Researcher: The target is a Nudix hydrolase domain-containing protein from Actinomycetes.

Target sequence: MSPLAVNGAGDELTAFHRVPENPPPGDAPLPLALVALWSHDRLLLAFNRHRREWELPGGMIDPGETPRQAALRELREETGLQVPRLSFSGYAEYVLGPERRVEYAAVYLADGADAHGTFTPNEEIGEVTWWHGQELPGRIQVLDTTLAALARTASGGSGAARPVADGGPGER

Starting minibinder: PDLYFLEWYSLRYYYKKFKKAGSLEEKKAVLENILELKREVREKGNREGEEEVNRAFMRLAREYLELLQ

The predicted pose of the binder on its target:
Amino acid sequence: MSPLAVNGAGDELTAFHRVPENPPPGDAPLPLALVALWSHDRLLLAFNRHRREWELPGGMIDPGETPRQAALRELREETGLQVPRLSFSGYAEYVLGPERRVEYAAVYLADGADAHGTFTPNEEIGEVTWWHGQELPGRIQVLDTTLAALARTASGGSGAARPVADGGPGER
Amino acid sequence: PDLYFLEWYSLRYYYKKFKKAGSLEEKKAVLENILELKREVREKGNREGEEEVNRAFMRLAREYLELLQ
Repeated sequence: MSPLAVNGAGDELTAFHRVPENPPPGDAPLPLALVALWSHDRLLLAFNRHRREWELPGGMIDPGETPRQAALRELREETGLQVPRLSFSGYAEYVLGPERRVEYAAVYLADGADAHGTFTPNEEIGEVTWWHGQELPGRIQVLDTTLAALARTASGGSGAARPVADGGPGER
Repeated sequence: PDLYFLEWYSLRYYYKKFKKAGSLEEKKAVLENILELKREVREKGNREGEEEVNRAFMRLAREYLELLQ
């Protein structure tokens, strides 16, 4: 089975499971929640100062927190942005490290048109950008950008036409 | 090779936990967790990833020592 993406360390995104949010997969750990925040063709990426890498907003799920709660919290903490709701898109499956350990992340979509707030640089995140494929200074986490594209198409298969016209609140 | 994907998120988690910790004892415990993460990354043979964890550790350790003054 070929991976959907591989990063420079050899970690693999191996599948994206388009299943109901509940119940979550129970056969391997689910430590992460990620947010793909789209405004038309532009994806919100955050630059991690310590990693020197552009990533999706997101992170580890705290004890007692649902993956959805973690996704909203991480988006706010890292980028200053809040959205009224997230749409669940699916579970990402990774094969990680030399042990080839299987782990999951819960993946949520959000609409940049509904986002409120202002980014202020903080100790962890130095910058945010609305990315549409342009070159950026520093590395881009290929697992995250691949996943964000897959997550978006998971909601689009119903046959309804959707206009692709409006720019997001980012680069106008 | 770079820090493995999950170890990356673990480092971010500990970094945030250090910043949010309300006591020097709690901050110290987080530094110990970061050292354990460093050892785990070393055992996997990821020298670049280990150095990345080490840089984060040193930054937070310096902050911790300043709080002791």

All structures and outcomes here are computed predictions, with no experimental testing behind them.

What does Y15L, in the binder's first helix, do?

Modeller: It scores below the starting design, which remains the template. The tyrosine lies against target E123 and hydrogen bonds to it. Leucine cannot form that bond, which may be the cost, but the variant has no reliable pose to confirm this.

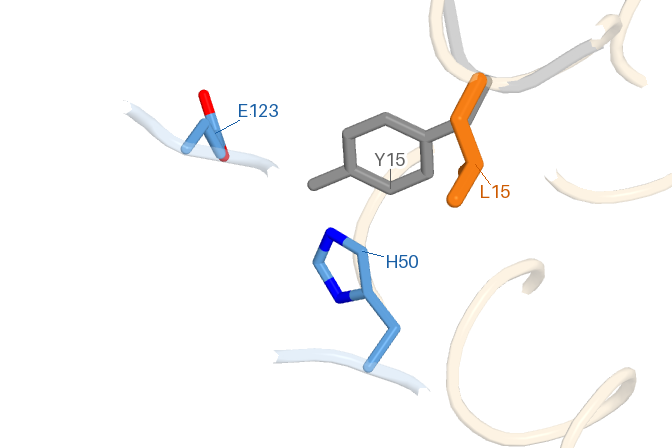
Y15L laid onto the earlier design's pose near target H50 and E123, with the old side chain gray, the new one orange and target residues blue. The close-ups each come from a single predicted structure, whose polar contacts are dashed; only those that persist from model to model count as bonds in the text.

Researcher: What about W8F and Y9K together, in the same helix?

Modeller: The pair is predicted to be deleterious. Binder W8 rests on target R51 and E55, hydrogen bonding to the latter, while binder Y9 covers target L32, L34, G59 and M60. Phenylalanine lacks the hydrogen bond donor, and lysine would bring charge to a nonpolar patch. Either could matter, and the variant's placement is uncertain.

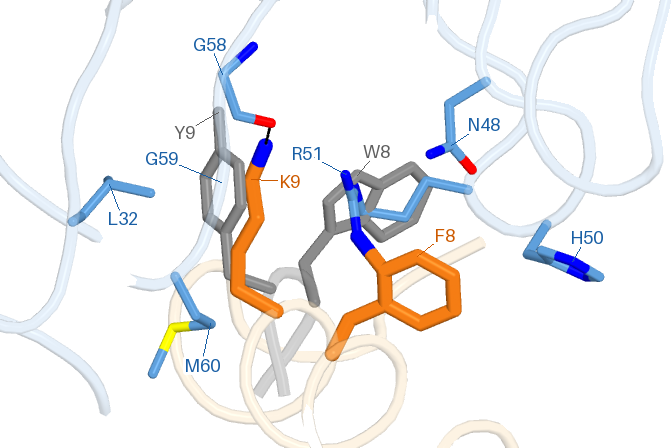
W8F and Y9K with target L32, R51, G59 and M60.

Researcher: How does D2N fare, in the binder's N-terminal loop?

Modeller: Predicted affinity decreases. The aspartate forms a salt bridge with target R139, although it also sits near the acidic target E53. Asparagine has a similar shape without the charge, suggesting that the attraction outweighs the repulsion. The new contacts cannot be assigned with confidence.

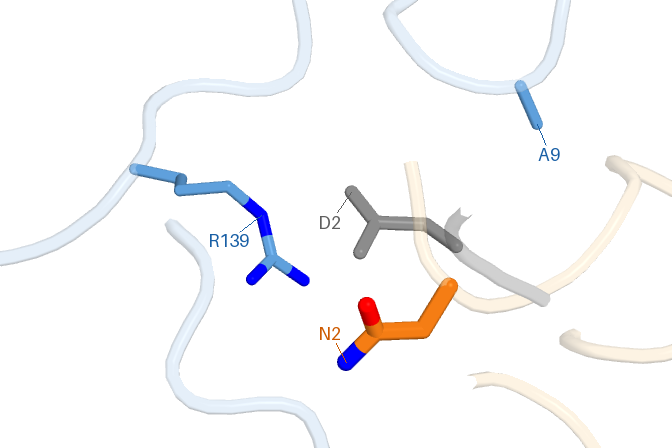
D2N laid onto the earlier design's pose, beside target A9 and R139.

Researcher: And Y9V on its own?

Modeller: It is inferior by the score. Valine is hydrophobic, but probably too short to cover target L32, L34, G59 and M60 as the ring does, and its branching suits a helix poorly. With no dependable pose, both explanations are inferences.

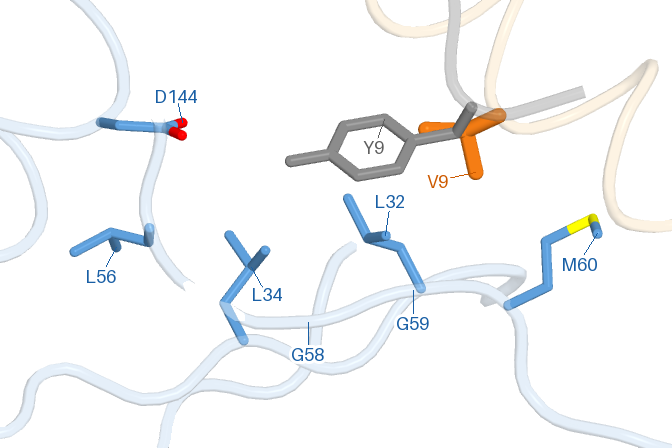
Y9V with target L32, L34, G59 and M60.

Researcher: What happens with Y4D, in the N-terminal loop?

Modeller: Predicted affinity increases greatly, and this becomes the template. The tyrosine lies across target A9, D11, G97 and P98. Aspartate instead touches target L96 and forms a salt bridge with target R101, which plausibly more than pays for approaching the acidic target E99. Elsewhere, binder L6 gains contact with target L32, while binder F5 leaves target L96 and binder D2 loses its bridge to target R139.

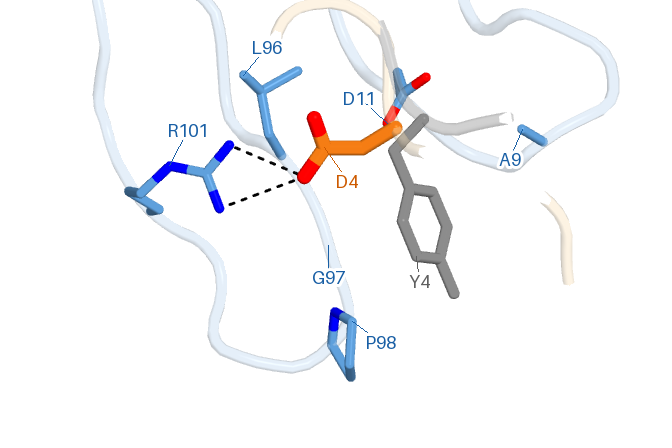
Y4D with target A9, D11, L96, G97, P98 and R101.

Researcher: With D4 in place, what does W8D do?

Modeller: It scores far below the template. Here the tryptophan leans on target R51. Aspartate might seem a natural partner for arginine, but it gives up a broad packing surface, favors helices less and adds negative charge near target E55. These are only possible causes, since no clear binding arrangement emerges.

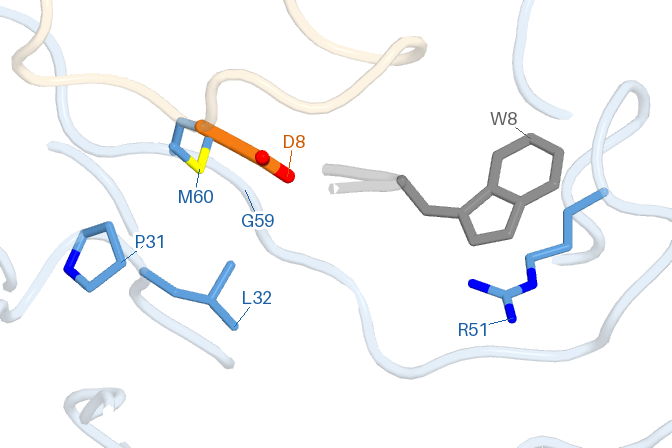
W8D laid onto the earlier design's pose, with target L32, R51 and M60.

Researcher: And F5T, at the start of the first helix?

Modeller: That is predicted to be strongly deleterious. The phenylalanine nestles among target D11, L32, Y94, Q141 and L143, with a backbone hydrogen bond to D11. Threonine would probably leave much of this pocket empty, although the variant cannot be placed reliably.

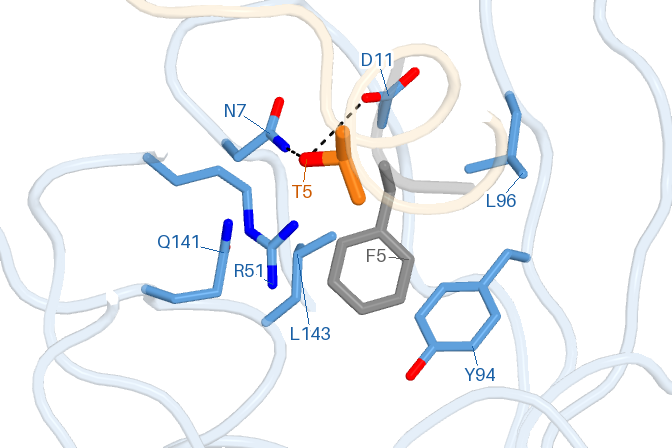
F5T with target D11, Y94, Q141 and L143.

Researcher: How does the round combining D2E and F5Y turn out?

Modeller: It is superior by the score, and both mutations are carried forward. Binder D2 has no steady partner in the template, whereas the longer glutamate touches target A9 and forms salt bridges with target R51 and R139. Tyrosine keeps the pocket contacts of phenylalanine and adds hydrogen bonds to target Y94 and D144. Binder Y15 loses its hydrogen bond to target E123. Both mutations look useful, but their shares cannot be separated.

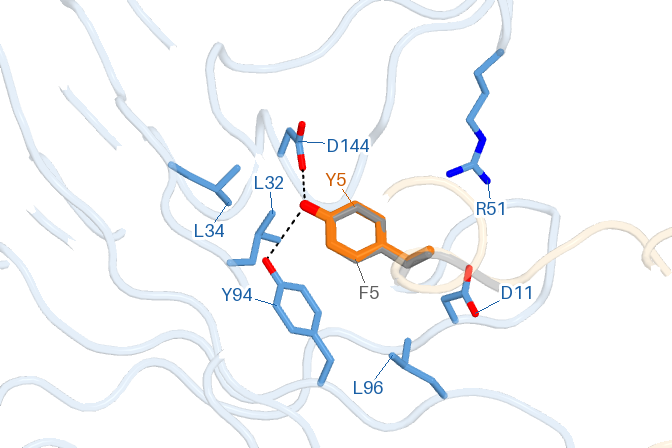
F5Y with target D11, L32, Y94 and D144.

Researcher: What about S10R with K19R, both in the first helix?

Modeller: The combination is predicted to be beneficial and becomes the template. Binder position 10 only grazes target M60 with either residue. At position 19, lysine hardly reaches target E123, while arginine settles against it in a salt bridge. Binder K16 also gains a bridge to target E78, though binder K20 now lies near the like-charged target R73. The contacts point toward R19, but neither mutation is tried alone.

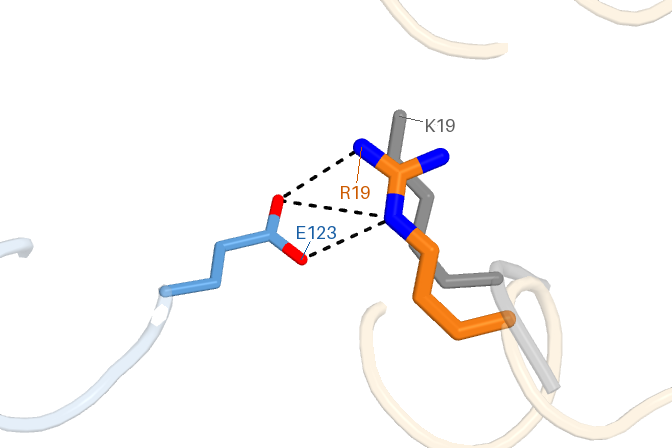
K19R beside target E123.

Researcher: How do W8Q and Y15H compare with that?

Modeller: Together they are predicted to be about neutral, so the template stays. Glutamine keeps the tryptophan's contact with target R51 but not with target H50. Histidine rests on target E123, whereas the tyrosine now rests on H50, and binder R12 loses contact with target N48. Losses and gains may balance; in this pairing, at least, tryptophan is replaceable.

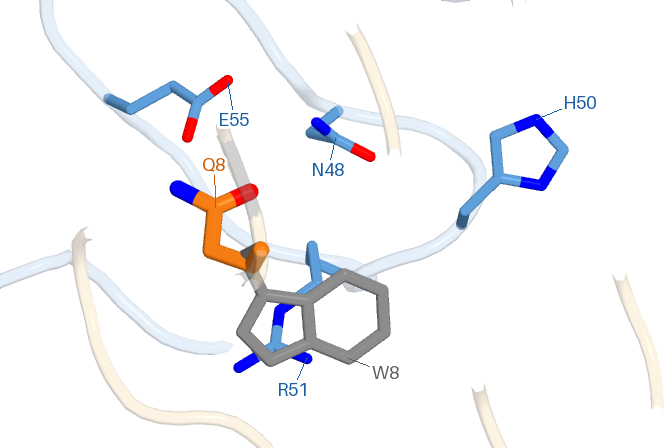
W8Q with target N48, H50, R51 and E55.

Researcher: And D4S with W8Y?

Modeller: This variant scores below the template. The new tyrosine hydrogen bonds to target N48 and E55, but serine only brushes target D11 and R101, giving up the aspartate's salt bridge to R101 and contact with target L96. Binder Y5 also loses its hydrogen bond to target Y94. The losses around the loop may outweigh the new bonds, though the round isolates neither mutation.

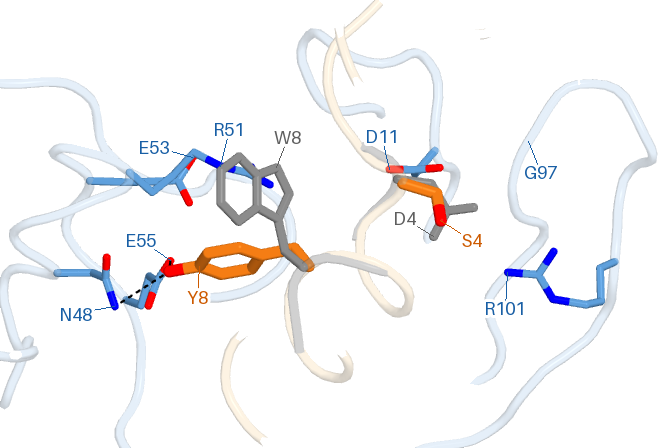
D4S and W8Y with target D11, N48, R51, E55 and R101.

Researcher: What comes of L3F in the loop with E7D in the first helix?

Modeller: Predicted affinity decreases sharply. Binder position 3 makes only glancing contact before and after. Aspartate at 7 gains a salt bridge with target R101, which the glutamate scarcely reaches. Binder R10 pairs with target E103 but approaches the like-charged R101, and binder E2 loses its bridge to target R139. These mixed changes do not explain so large a drop.

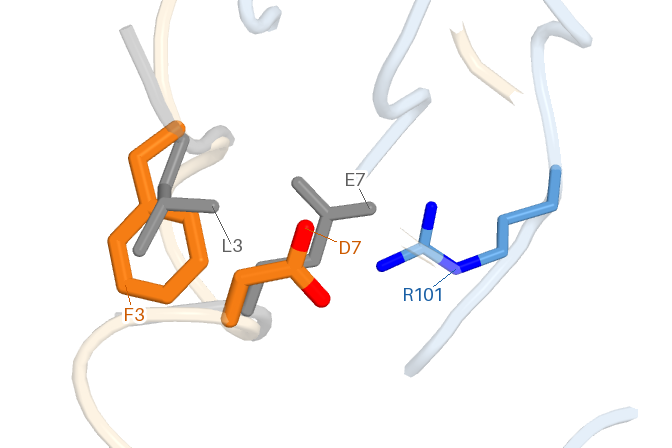
L3F and E7D with target R101.

Researcher: What about L6I and K20R, toward opposite ends of the first helix?

Modeller: They score about level with the template and are not kept. Isoleucine touches target P31, L32, L96 and E103 just as leucine does. Arginine, like lysine, bridges to target E77 while sitting near target R73. Binder K16 loses its bridge to target E78, but the similar side chains appear to do much the same jobs.

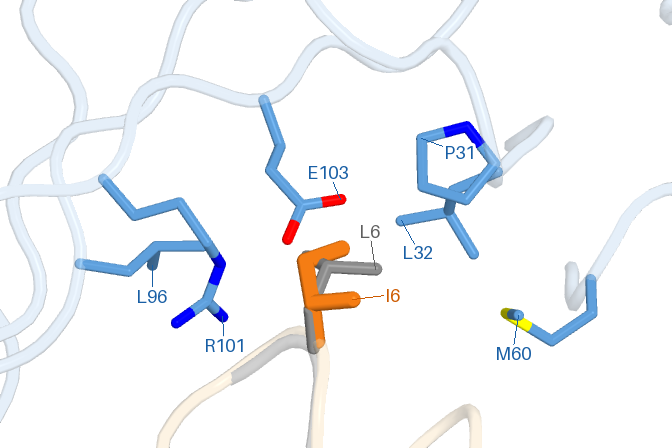
L6I with target P31, L32, L96 and E103.

Researcher: How does L6V do alongside W8D?

Modeller: The pair is inferior by the score. The shorter valine keeps target P31, L96 and E103 but loses L32, and aspartate keeps target R51 but loses H50. Binder Y5 also gives up its hydrogen bond to target Y94 and its packing against target D144. Since W8D alone is deleterious in an earlier template, valine cannot be singled out.

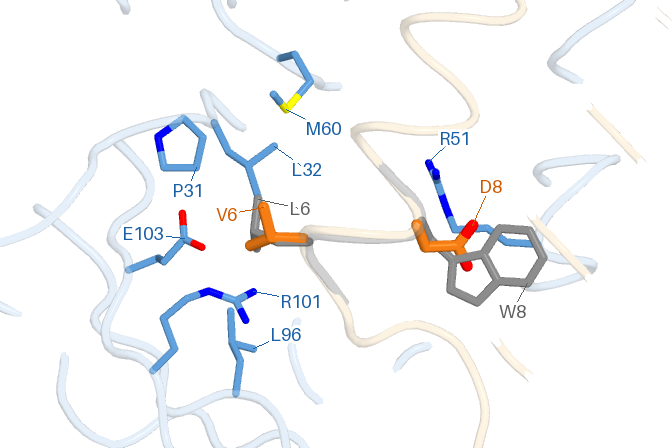
L6V and W8D with target P31, L32, R51, L96 and E103.

Researcher: What does K44S do, in the binder's second helix?

Modeller: It is predicted to be deleterious. The lysine lies along target E99 and forms a salt bridge with it, despite the nearby positive target R101. Serine merely skims target P98, and binder Y15 loses contact with target H50. A long, positive side chain seems useful for reaching E99 from this helix.

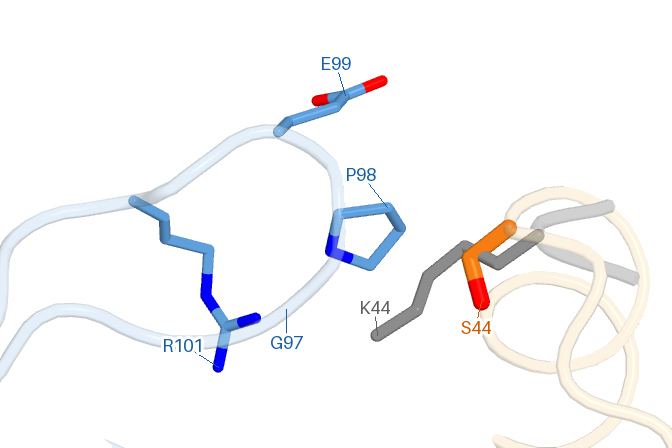
K44S with target G97, P98, E99 and R101.

Researcher: And L3V with K44A?

Modeller: That variant scores below the template. Valine, like leucine, is marginal at binder position 3. Alanine hardly reaches target P98 and E99 and cannot form the lysine's salt bridge, while binder E2 loses target A9 and R139. The result agrees with K44S, though L3V may contribute.

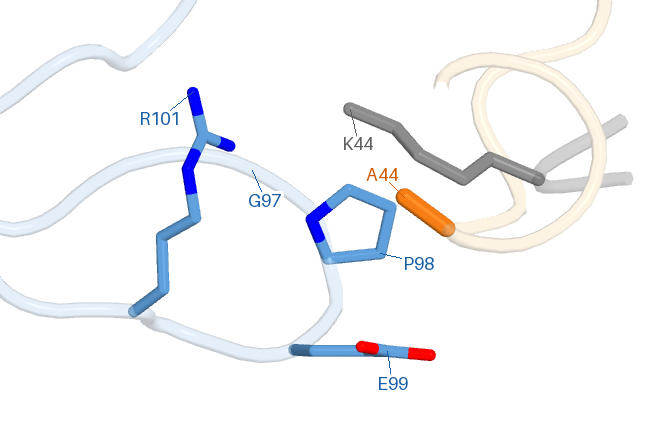
K44A with target G97, P98, E99 and R101.

Researcher: What happens with D4L and Y15H?

Modeller: Predicted affinity decreases. Leucine touches target D11 and G97 but gives up the bridge to target R101. Histidine trades the tyrosine's contact with target H50 for a hydrogen bond to target E123, and binder W8 shifts from H50 to target N48 and E55. Because Y15H also appears in a neutral pair, losing the aspartate is the likelier cause, though it is not isolated.

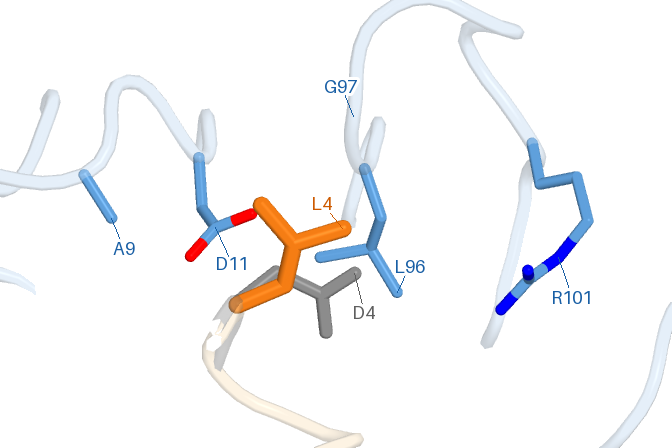
D4L with target D11, L96, G97 and R101.

Researcher: Which design comes out best overall?

Modeller: The one carrying D2E, Y4D, F5Y, S10R and K19R. It scores far above the start, and its interface is predicted with confidence.

Its sequence is: PELDYLEWYRLRYYYKKFRKAGSLEEKKAVLENILELKREVREKGNREGEEEVNRAFMRLAREYLELLQ

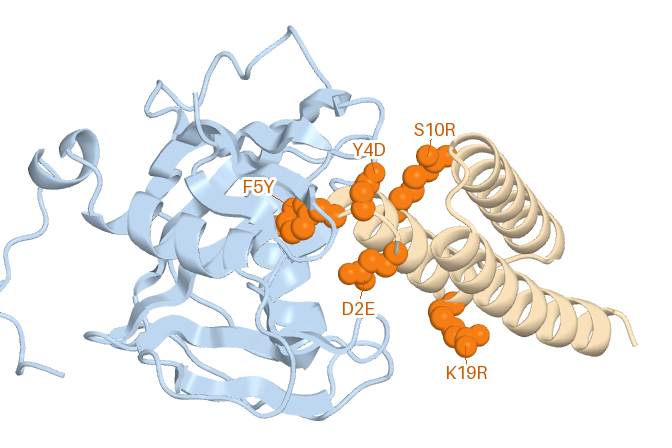
The whole final complex, with the target pale blue, the binder pale orange and side chains that differ from the start as orange spheres.

Researcher: So what does this target want from a binder?

Modeller: The predictions favor an acidic N-terminal loop followed by a helix that offers first hydrophobic side chains, then basic ones. Aspartate at binder position 4, facing target R101, has the clearest support. Glutamate at 2 reaches target R51 and R139.

In the helix, they favor an aromatic ring at 5, where tyrosine also bonds to target Y94 and D144, leucine or isoleucine at 6 against target P31, L32 and L96, and tyrosine at 9 over target L32, G59 and M60. Tryptophan at 8 and tyrosine at 15 meet target H50, though glutamine and histidine together score about as well.

Further along, binder R12, K16, R19 and K20 face an acidic surface formed by target E55, E74, E77, E78, E123 and E124. Positions 12 and 16 are never varied, so their case rests on modelled contacts alone. From the second helix, lysine at 44 is favored opposite target E99.

The predictions argue against smaller nonaromatic residues at binder positions 5 and 9, aspartate at 8, leucine at 15, removing the charge at 2, 4 or 44, and combining L3F with E7D.